Substitutions in a Minibinder Designed Against a DUF6314 Protein

The binder covered a surface formed mostly by β-strands and neighbouring loops of a DUF6314 domain-containing protein from Rhodobacterales. A 90-residue minibinder met this mixed hydrophobic and charged surface with its second helix, the following loop and its second strand.

Target sequence: MLTAGDFEGRWQLSRQIDDKLLGQAGTFDGTAELTGSGNTMHYREDGQIRIGDGQPMTATRRYRWTFTGEDVNVTFADGQPFHRFVPEGCVAGTEHPCGNDLYRVTYDFSAWPEWTAIWTVVGPRKDYTSRSRYCR

Starting binder sequence: MKELVIVIPKDVDLANFERVIREHIEGEDLSEEDRKIVKEALSKIRSVLKFAFSASNPDDEGERYTPDDENFRLDVHVGRDGIIITLRRK

Backbone model:
């Protein structure tokens, strides 16, 4: 089982987004950083996103990761719950319902220190898959 | 120039966000030059909002998008109460 210390630091991050609702592809390239002390880590990603033929733009996102000894509890920046996952092997995180949309994630840590997160999001106004790869 | 802040309420969708922006702009006391900057920014705002409505998580307080432009600074923040657009002239 991976620990906070295993994740701590800076990661190269690439992401491919397949947005079926708008029929567009997107890419993100940048970094993710997990910082903090003890079992709580602040997750921040920064990079450039390009959607379809559009110009690249700077994009940032933030989460909080809490390593509980049994799993990782992920919250949004304001502390509201997002999902949980076991940091080991290839695992599905808990689902995140958001109104009528459903967010599902699979993490793969089996090729550590390379790891991936694949999000599938489906709802009345959402239909996309996001594939992120982290390395250092 | 004064910083222009537009809030797109949570209940506004893809079909209605341009009307909300237009009504907000028309209610502002903007100079002719500022109105030109806003018109130039509208295509980038439209593109970011289409992406935000289709591929952002409205529960996610931490998402920000900053399209680059030579004439203006545009920041789009996805918030729990709606989408906050900040525009200022360079």
């Amino acid at each position: 089982m991976l620990t906070a210390g295993d994740f701590e630091g800076r990661w190269q991050l690439s992401r491919q987004i397949d947005d079926k609702l708008l029929g567009q592809a997107g890419t993100f390239d940048g970094t993710a950083e997990l910082t903090g002390s003890g079992n709580t880590m602040h997750y921040r990603e920064d990079g450039q996103i390009r959607i379809g033929d559009g110009q690249p733009m700077t994009a940032t996102r933030r989460y909080r990761w809490t390593f509980t000894g049994e799993d990782v509890n992920v919250t949004f920046a304001d502390g509201q719950p997002f999902h949980r996952f076991v940091p080991e092997g290839c695992v599905a995180g808990t689902e995140h319902p958001c109104g009528n949309d459903l967010y599902r994630v699979t993490y793969d840590f089996s090729a550590w220190p390379e790891w991936t997160a694949i999000w599938t999001v489906v709802g009345p106004r959402k239909d996309y898959t996001s594939r992120s790869r982290y390395c250092r | 120039m004064k910083e222009l802040v537009i809030v797109i309420p949570k209940d506004v969708d893809l079909a209605n966000f341009e009307r909300v922006i237009r009504e907000h702009i028309e209610g502002e006391d903007l100079s002719e030059e500022d109105r030109k900057i806003v018109k130039e920014a509208l295509s980038k705002i439209r593109s970011v909002l289409k992406f935000a409505f289709s591929a952002s998580n409205p529960d996610d307080e931490g998402e920000r998008y900053t399209p680059d432009d030579e004439n203006f600074r545009l920041d789009v923040h996805v918030g729990r109460d709606g989408i906050i657009i900040t525009l200022r002239r360079k």

All structures and binding outcomes came from computed predictions, and none was measured. Each variant was compared with the parent sequence, meaning the best design up to that point. Substitutions always refer to the binder.

Trial 1. The first variant was F51K/R64H/R80T. Binder F51 had packed against target I17, I49 and I51, R64 had paired its backbone with target T60, and R80 had formed a salt bridge with target D78. Predicted binding was greatly reduced, and no reliable pose emerged. Placing a charged lysine among isoleucines was a plausible cause, although the other substitutions may have contributed.

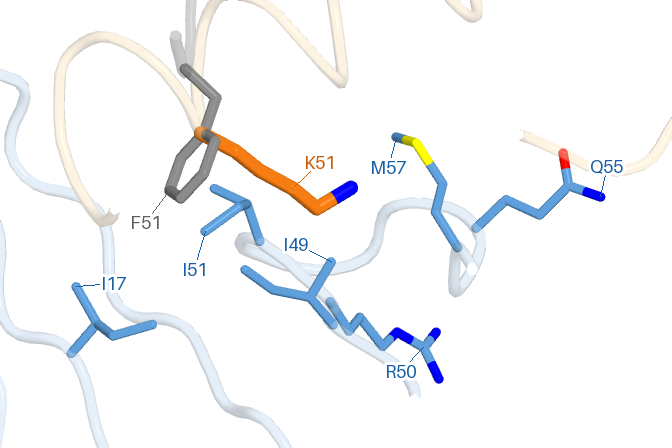
F51K near target I17, I49 and I51, with the old side chain in gray, the new one in orange and target residues in blue. Throughout, dashed lines are the polar contacts of just the one model drawn; some don't hold up in repeat predictions, and the text doesn't count them.

Trial 2. In A55S/E61P, the replaced alanine had touched target Y128 and the glutamate had lain near the like-charged target D78. Predicted binding was essentially unchanged, so the parent sequence stayed. S55 added a hydrogen bond to target D19 and P61 packed on target F76 and D78. Losses elsewhere, including the salt bridge from binder D13 to target R125, may have offset these gains.

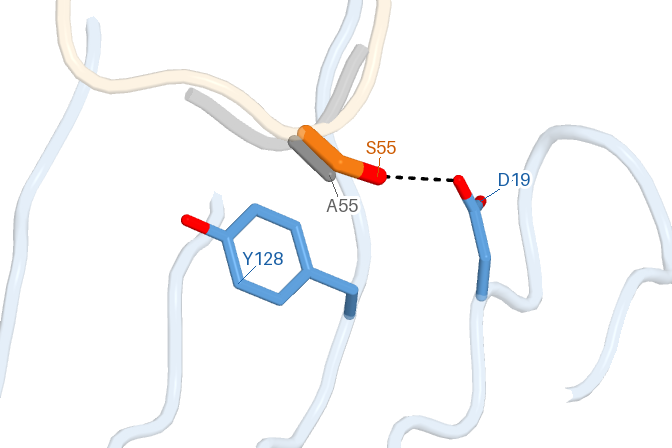
A55S beside target D19 and Y128.

Trial 3. D13S/V48I/Y65N altered the partner of target R125 and two residues resting on target M57, of which Y65 also covered target A59. The variant came out far behind in the prediction, without a dependable pose. Removing a charge pair and an aromatic cover together probably cost too much.

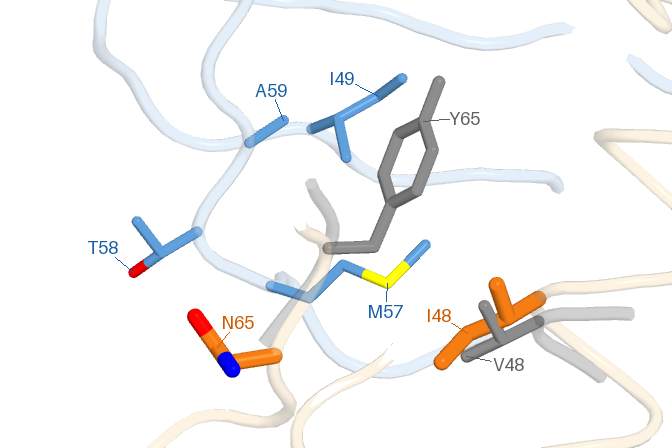
Y65N and V48I laid onto the earlier design's pose, near target I49, M57 and A59.

Trial 4. F51Y/R64Y placed tyrosines at the isoleucine patch and at the position paired with target T60. Computed binding went down sharply. The pose shifted: Y51 kept target I49 and I51 but lost I17, while Y64 gave up its backbone pairing and packed on target I49 and A59. Either the added hydroxyl at 51 or the new ring at 64 could have displaced the binder.

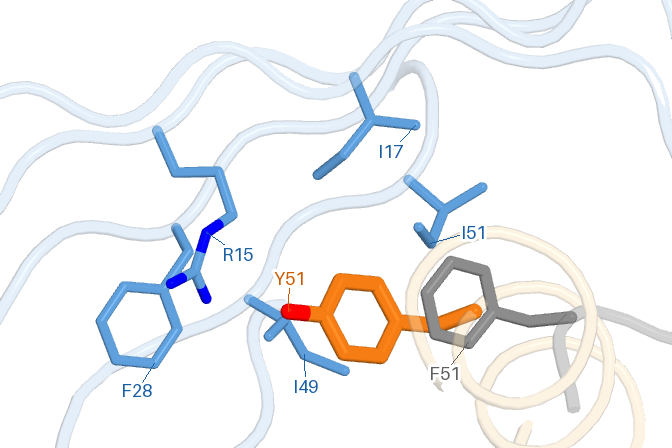
F51Y among target I17, I49 and I51.

Trial 5. D60F/Y65S replaced an aspartate that had hydrogen-bonded to target Y63 and touched F76, along with the tyrosine over target M57 and A59. It was predicted to bind much worse and could not be placed with confidence. As in trial 3, a small polar residue at 65 may have left the hydrophobic surface uncovered.

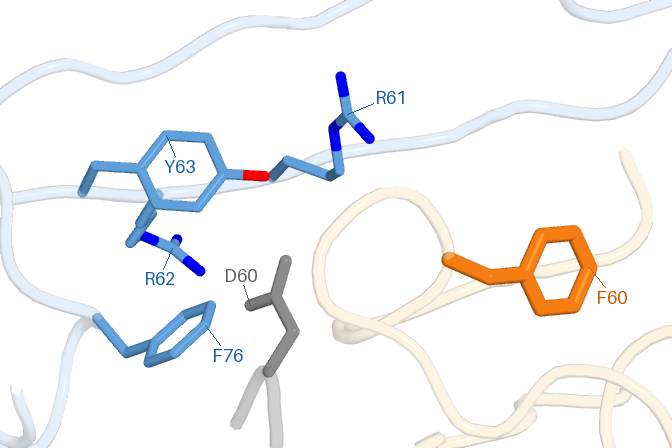
D60F laid onto the earlier design's pose, beside target Y63 and F76.

Trial 6. F51L/A52G changed the ring on the target isoleucines and an adjacent alanine that had only grazed target K126. Predicted binding fell steeply, leaving no credible pose. Leucine may have filled the patch less well, and glycine may have destabilized the helix.

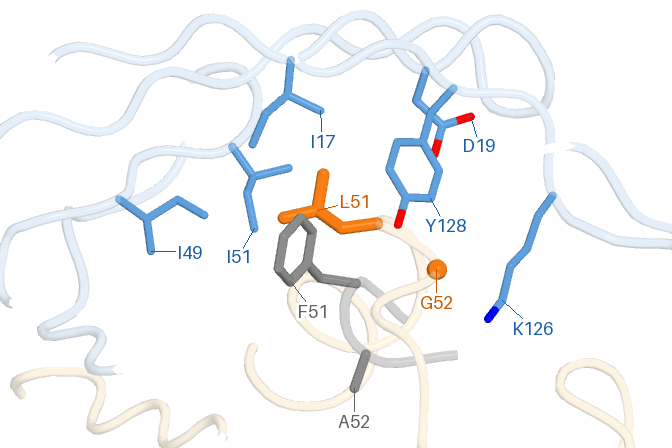
F51L and A52G with target I17, I49, I51 and K126.

Trial 7. Next came S56W/E61I/G62K. The S56 backbone had hydrogen-bonded to target Y103 and K126, E61 had touched target D78, and G62 had brushed the target strand around R61. Computed binding dropped heavily and the pose became uncertain. Bulky replacements for serine and glycine may have distorted the loop and its entry into the strand.

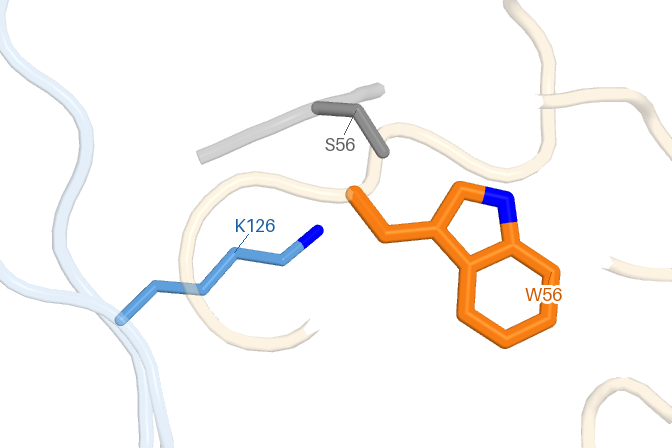
S56W beside target K126.

Trial 8. N57P/D59N/R80P involved N57, which had packed on target F76 and Y103, D59, which had hydrogen-bonded to target H96 and touched F76 and C98, and R80, the partner of target D78. The prediction put this variant far behind and gave no trustworthy pose. Backbone restriction by the prolines and the loss of charges were both possible causes.

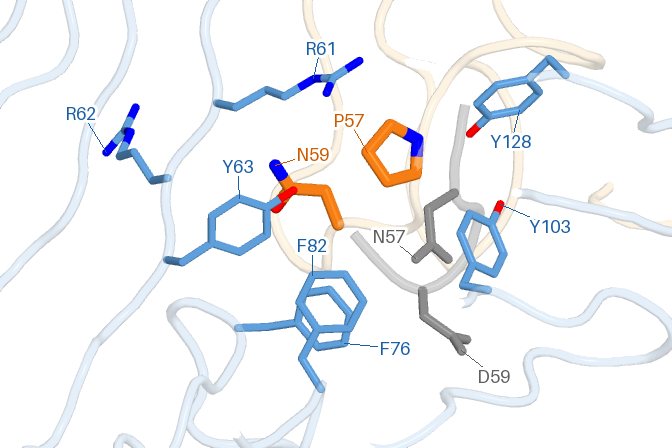
N57P and D59N near target F76, Y103 and Y128.

Trial 9. K50L/R64S replaced a lysine in marginal contact with target L22 and the arginine that had paired with target T60 close to the like-charged R62. Predicted binding was strongly reduced. S64 kept the pairing and L50 still only skimmed L22, so the local contacts did not explain the result. Elsewhere, binder E63 gained a salt bridge to target R61, but bonds to target R125, K126 and Y63 were lost.

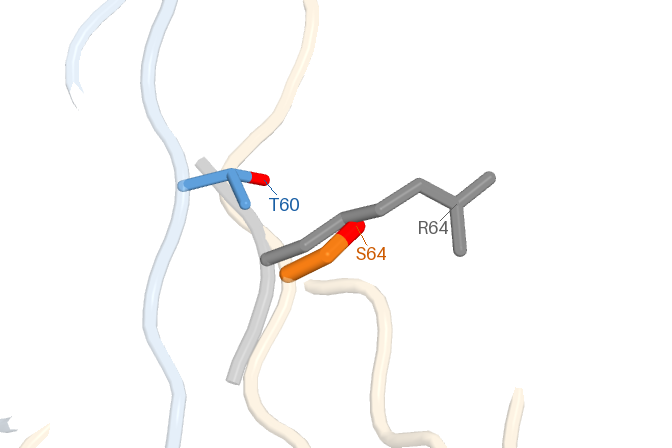
R64S beside target T60.

Trial 10. D59E/Y65L lengthened the acid bonded to target H96 and replaced the ring over target M57 and A59. The variant was predicted to bind far worse, with no well-defined pose. Both substitutions preserved broad chemical character, suggesting that length or shape mattered at one or both sites.

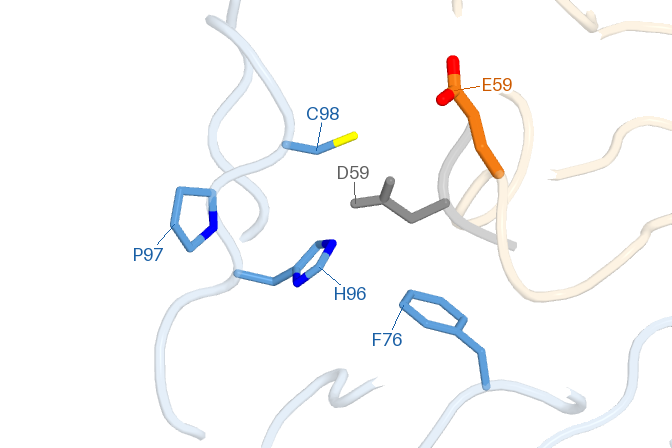
D59E laid onto the earlier design's pose, near target F76, H96 and C98.

Trial 11. N57F/D60G changed the loop residues that had touched target F76 and Y103 and hydrogen-bonded to target Y63. Computed binding went down by a wide margin. F57 reached target R61, F82, Y103 and W119, but G60 made little contact and binder D59 no longer packed on target H96. The ring apparently did not compensate for a disturbed loop.

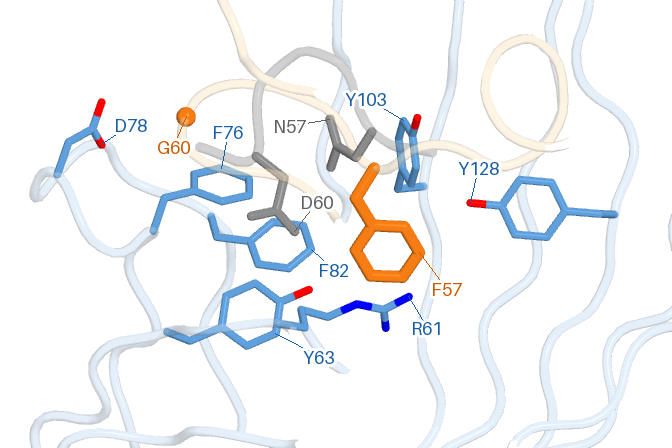
N57F and D60G with target R61, Y63, F76, F82 and Y103.

Trial 12. F53I/A55T altered helix residues whose backbones had hydrogen-bonded to target K126 and Y128, respectively. Predicted binding was improved, and the variant became the parent sequence. Both bonds persisted, and T55 packed on target D19 as well as Y128. Binder L14 reached target L22 and E63 formed a salt bridge with target R61, although D13 lost its own with R125. Threonine may have filled the space better than alanine, but its effect was not separated from that of F53I.

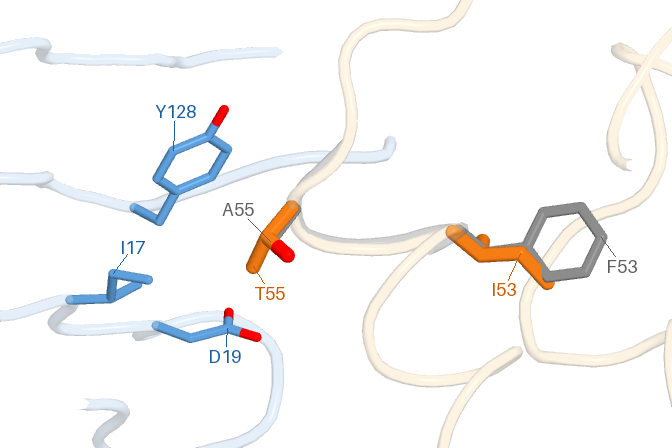
A55T and F53I near target I17, D19 and Y128.

Trial 13. D11T/N57S/P67A replaced residues that had grazed target R125, packed on target F76 and Y103, and rested on target M57, respectively. The variant came out ahead in the prediction and was carried forward as the parent sequence. T11 made no steady contact, S57 packed on target C98 and Y103, and A67 retained M57. Binder K44, I45 and S47 gained contacts with target Q55, M57 and I51, while T55 lost D19 and I53 lost its bond to K126. The smaller residues may jointly have let the helix settle closer.

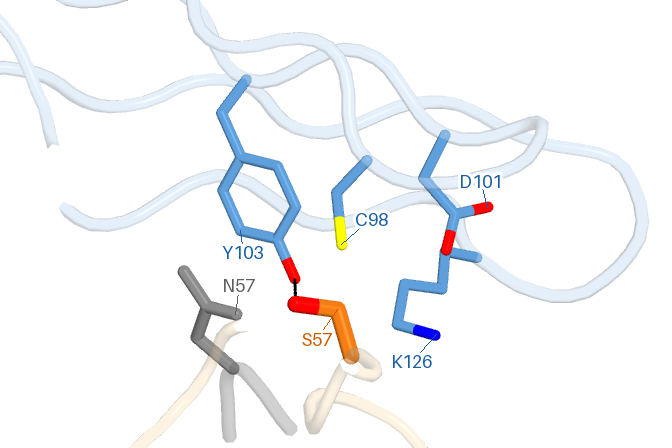
N57S, with the old binder laid onto the new pose, near target C98, D101 and Y103.

Trial 14. In N16E/D60Y/T66V, N16 had made no steady contact, D60 had by now only brushed target F76 and Y103, and T66 had paired its backbone with target T58. Computed binding stayed about level, and the substitutions were not adopted. Y60 hydrogen-bonded to target R61 and Y63 and packed on F76, F82 and Y103, while V66 kept the pairing and E16 remained out of contact. Binder D59 lost packing on target F76 and H96, and T55 lost its bond to target Y128, which may have cancelled the gain.

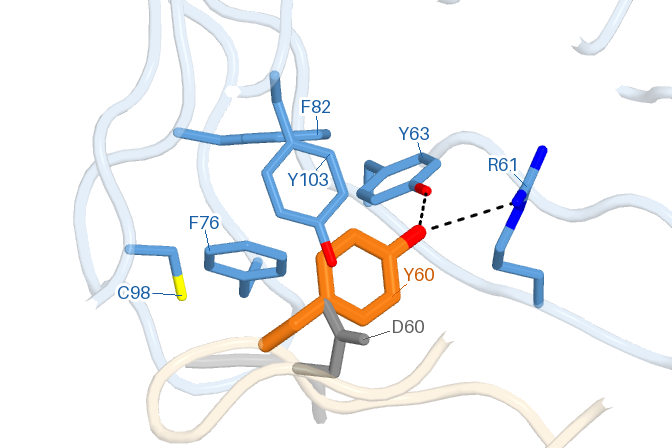
D60Y among target R61, Y63, F76, F82 and Y103.

Trial 15. F51I/G62N/Y65F changed the ring on the isoleucine patch, the glycine skimming target T60 to R62, and the tyrosine now lying on target I49 and A59. Predicted binding was much reduced. F65 kept those contacts and N62 hydrogen-bonded to the target R62 backbone, but binder I51 touched target D19, L22 and I51 without reaching I17 or I49. Poorer coverage of the patch was a likely contributor.

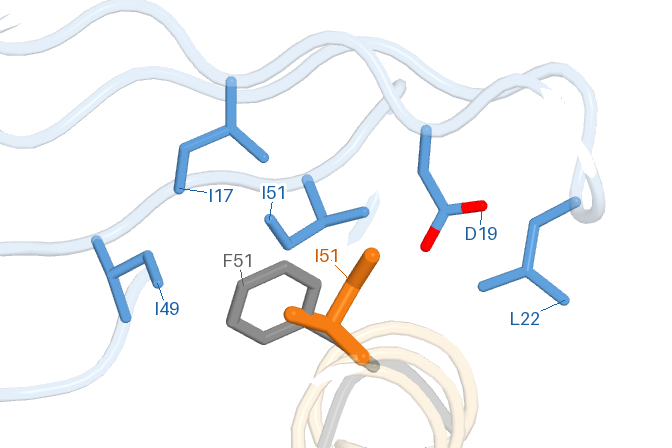
F51I with target I17, D19, L22, I49 and I51.

Trial 16. K44V/F51I/A67S paired the same substitution at the isoleucine patch with changes to residues touching target Q55 and M57. This variant finished far behind in the prediction. Binder I51 reached target I49 and I51 but missed I17, V44 lost contact, and S67 only brushed M57. Binder I45, S47 and S54 also lost packing, consistent with a more loosely seated helix.

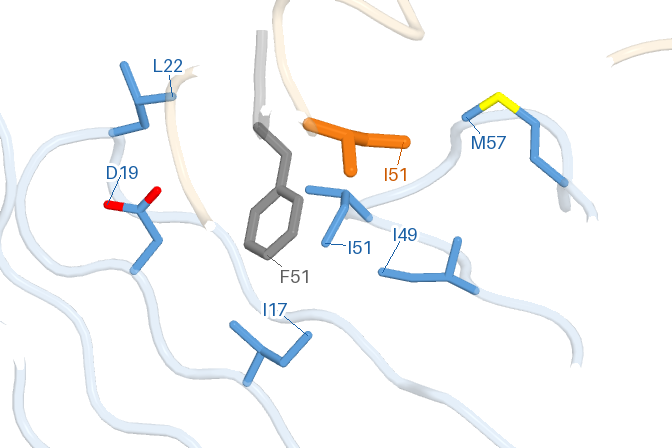
F51I near target I17, I49, I51 and M57.

Trial 17. D13Q/S47K/T55F replaced D13, which had regained its salt bridge to target R125, S47, which had touched target I51, and T55, whose backbone had bonded to target Y103 and Y128. Computed binding went down greatly. Q13 hydrogen-bonded to R125, K47 formed a salt bridge with target D53, and F55 packed on target I17 and Y128 without the backbone bonds. Binder S54 also lost target D19 and L22, suggesting that the large ring pushed the helix away.

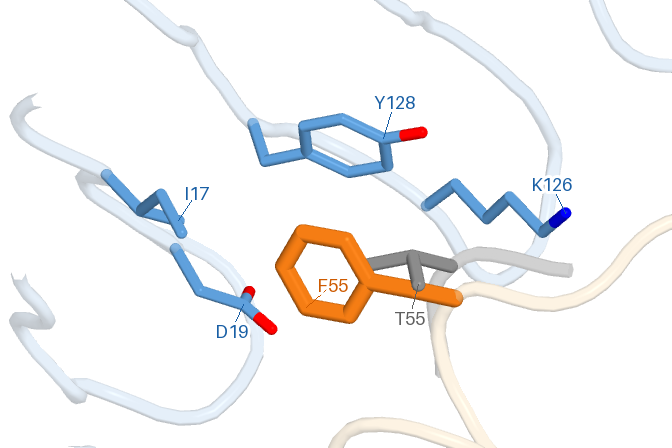
T55F beside target I17, D19 and Y128.

The best design was that of trial 13, carrying D11T/F53I/A55T/N57S/P67A. It was predicted to bind better than the starting design, with a confidently modelled interface.

Final binder sequence: MKELVIVIPKTVDLANFERVIREHIEGEDLSEEDRKIVKEALSKIRSVLKFAISTSSPDDEGERYTADDENFRLDVHVGRDGIIITLRRK

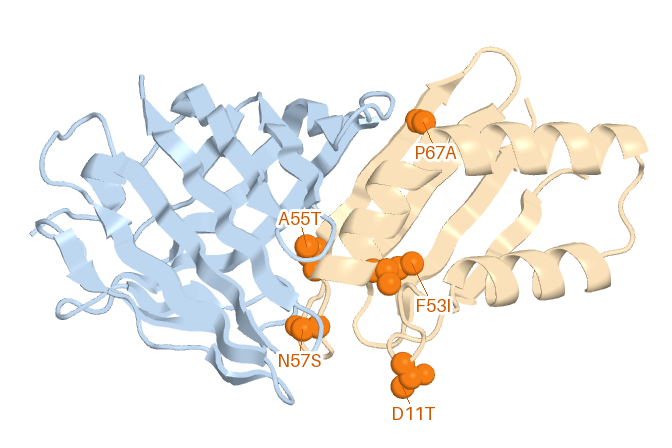
The final complex, with the target in pale blue, the binder in pale orange and side chains that differ from the start as orange spheres.

Because substitutions were always combined, the preferences at individual positions remained inferences. The predictions favored phenylalanine at binder position 51, spanning target I17, I49 and I51, and tyrosine at 65, over target I49 and A59. Every variant that replaced either fared much worse, even with similar side chains. They also favored small residues where the helix entered the loop: S54 bonding to target D19, threonine at 55 against target Y128, and serines at 56 and 57 by target K126, C98 and Y103.

The favored design also kept D59 at target H96, backbone pairing of R64 and T66 with target T60 and T58, and nonpolar I45, V48 and A67 on target M57. Salt bridges joined binder D13, E63 and R80 to target R125, R61 and D78. Tyrosine at 60, proline at 61 and valine at 66 appeared tolerated without a net predicted gain. The predictions argued against large aromatic residues at 55 to 57, replacing D59, G62 or R64, and adding side-chain contacts at the expense of the existing backbone hydrogen bonds.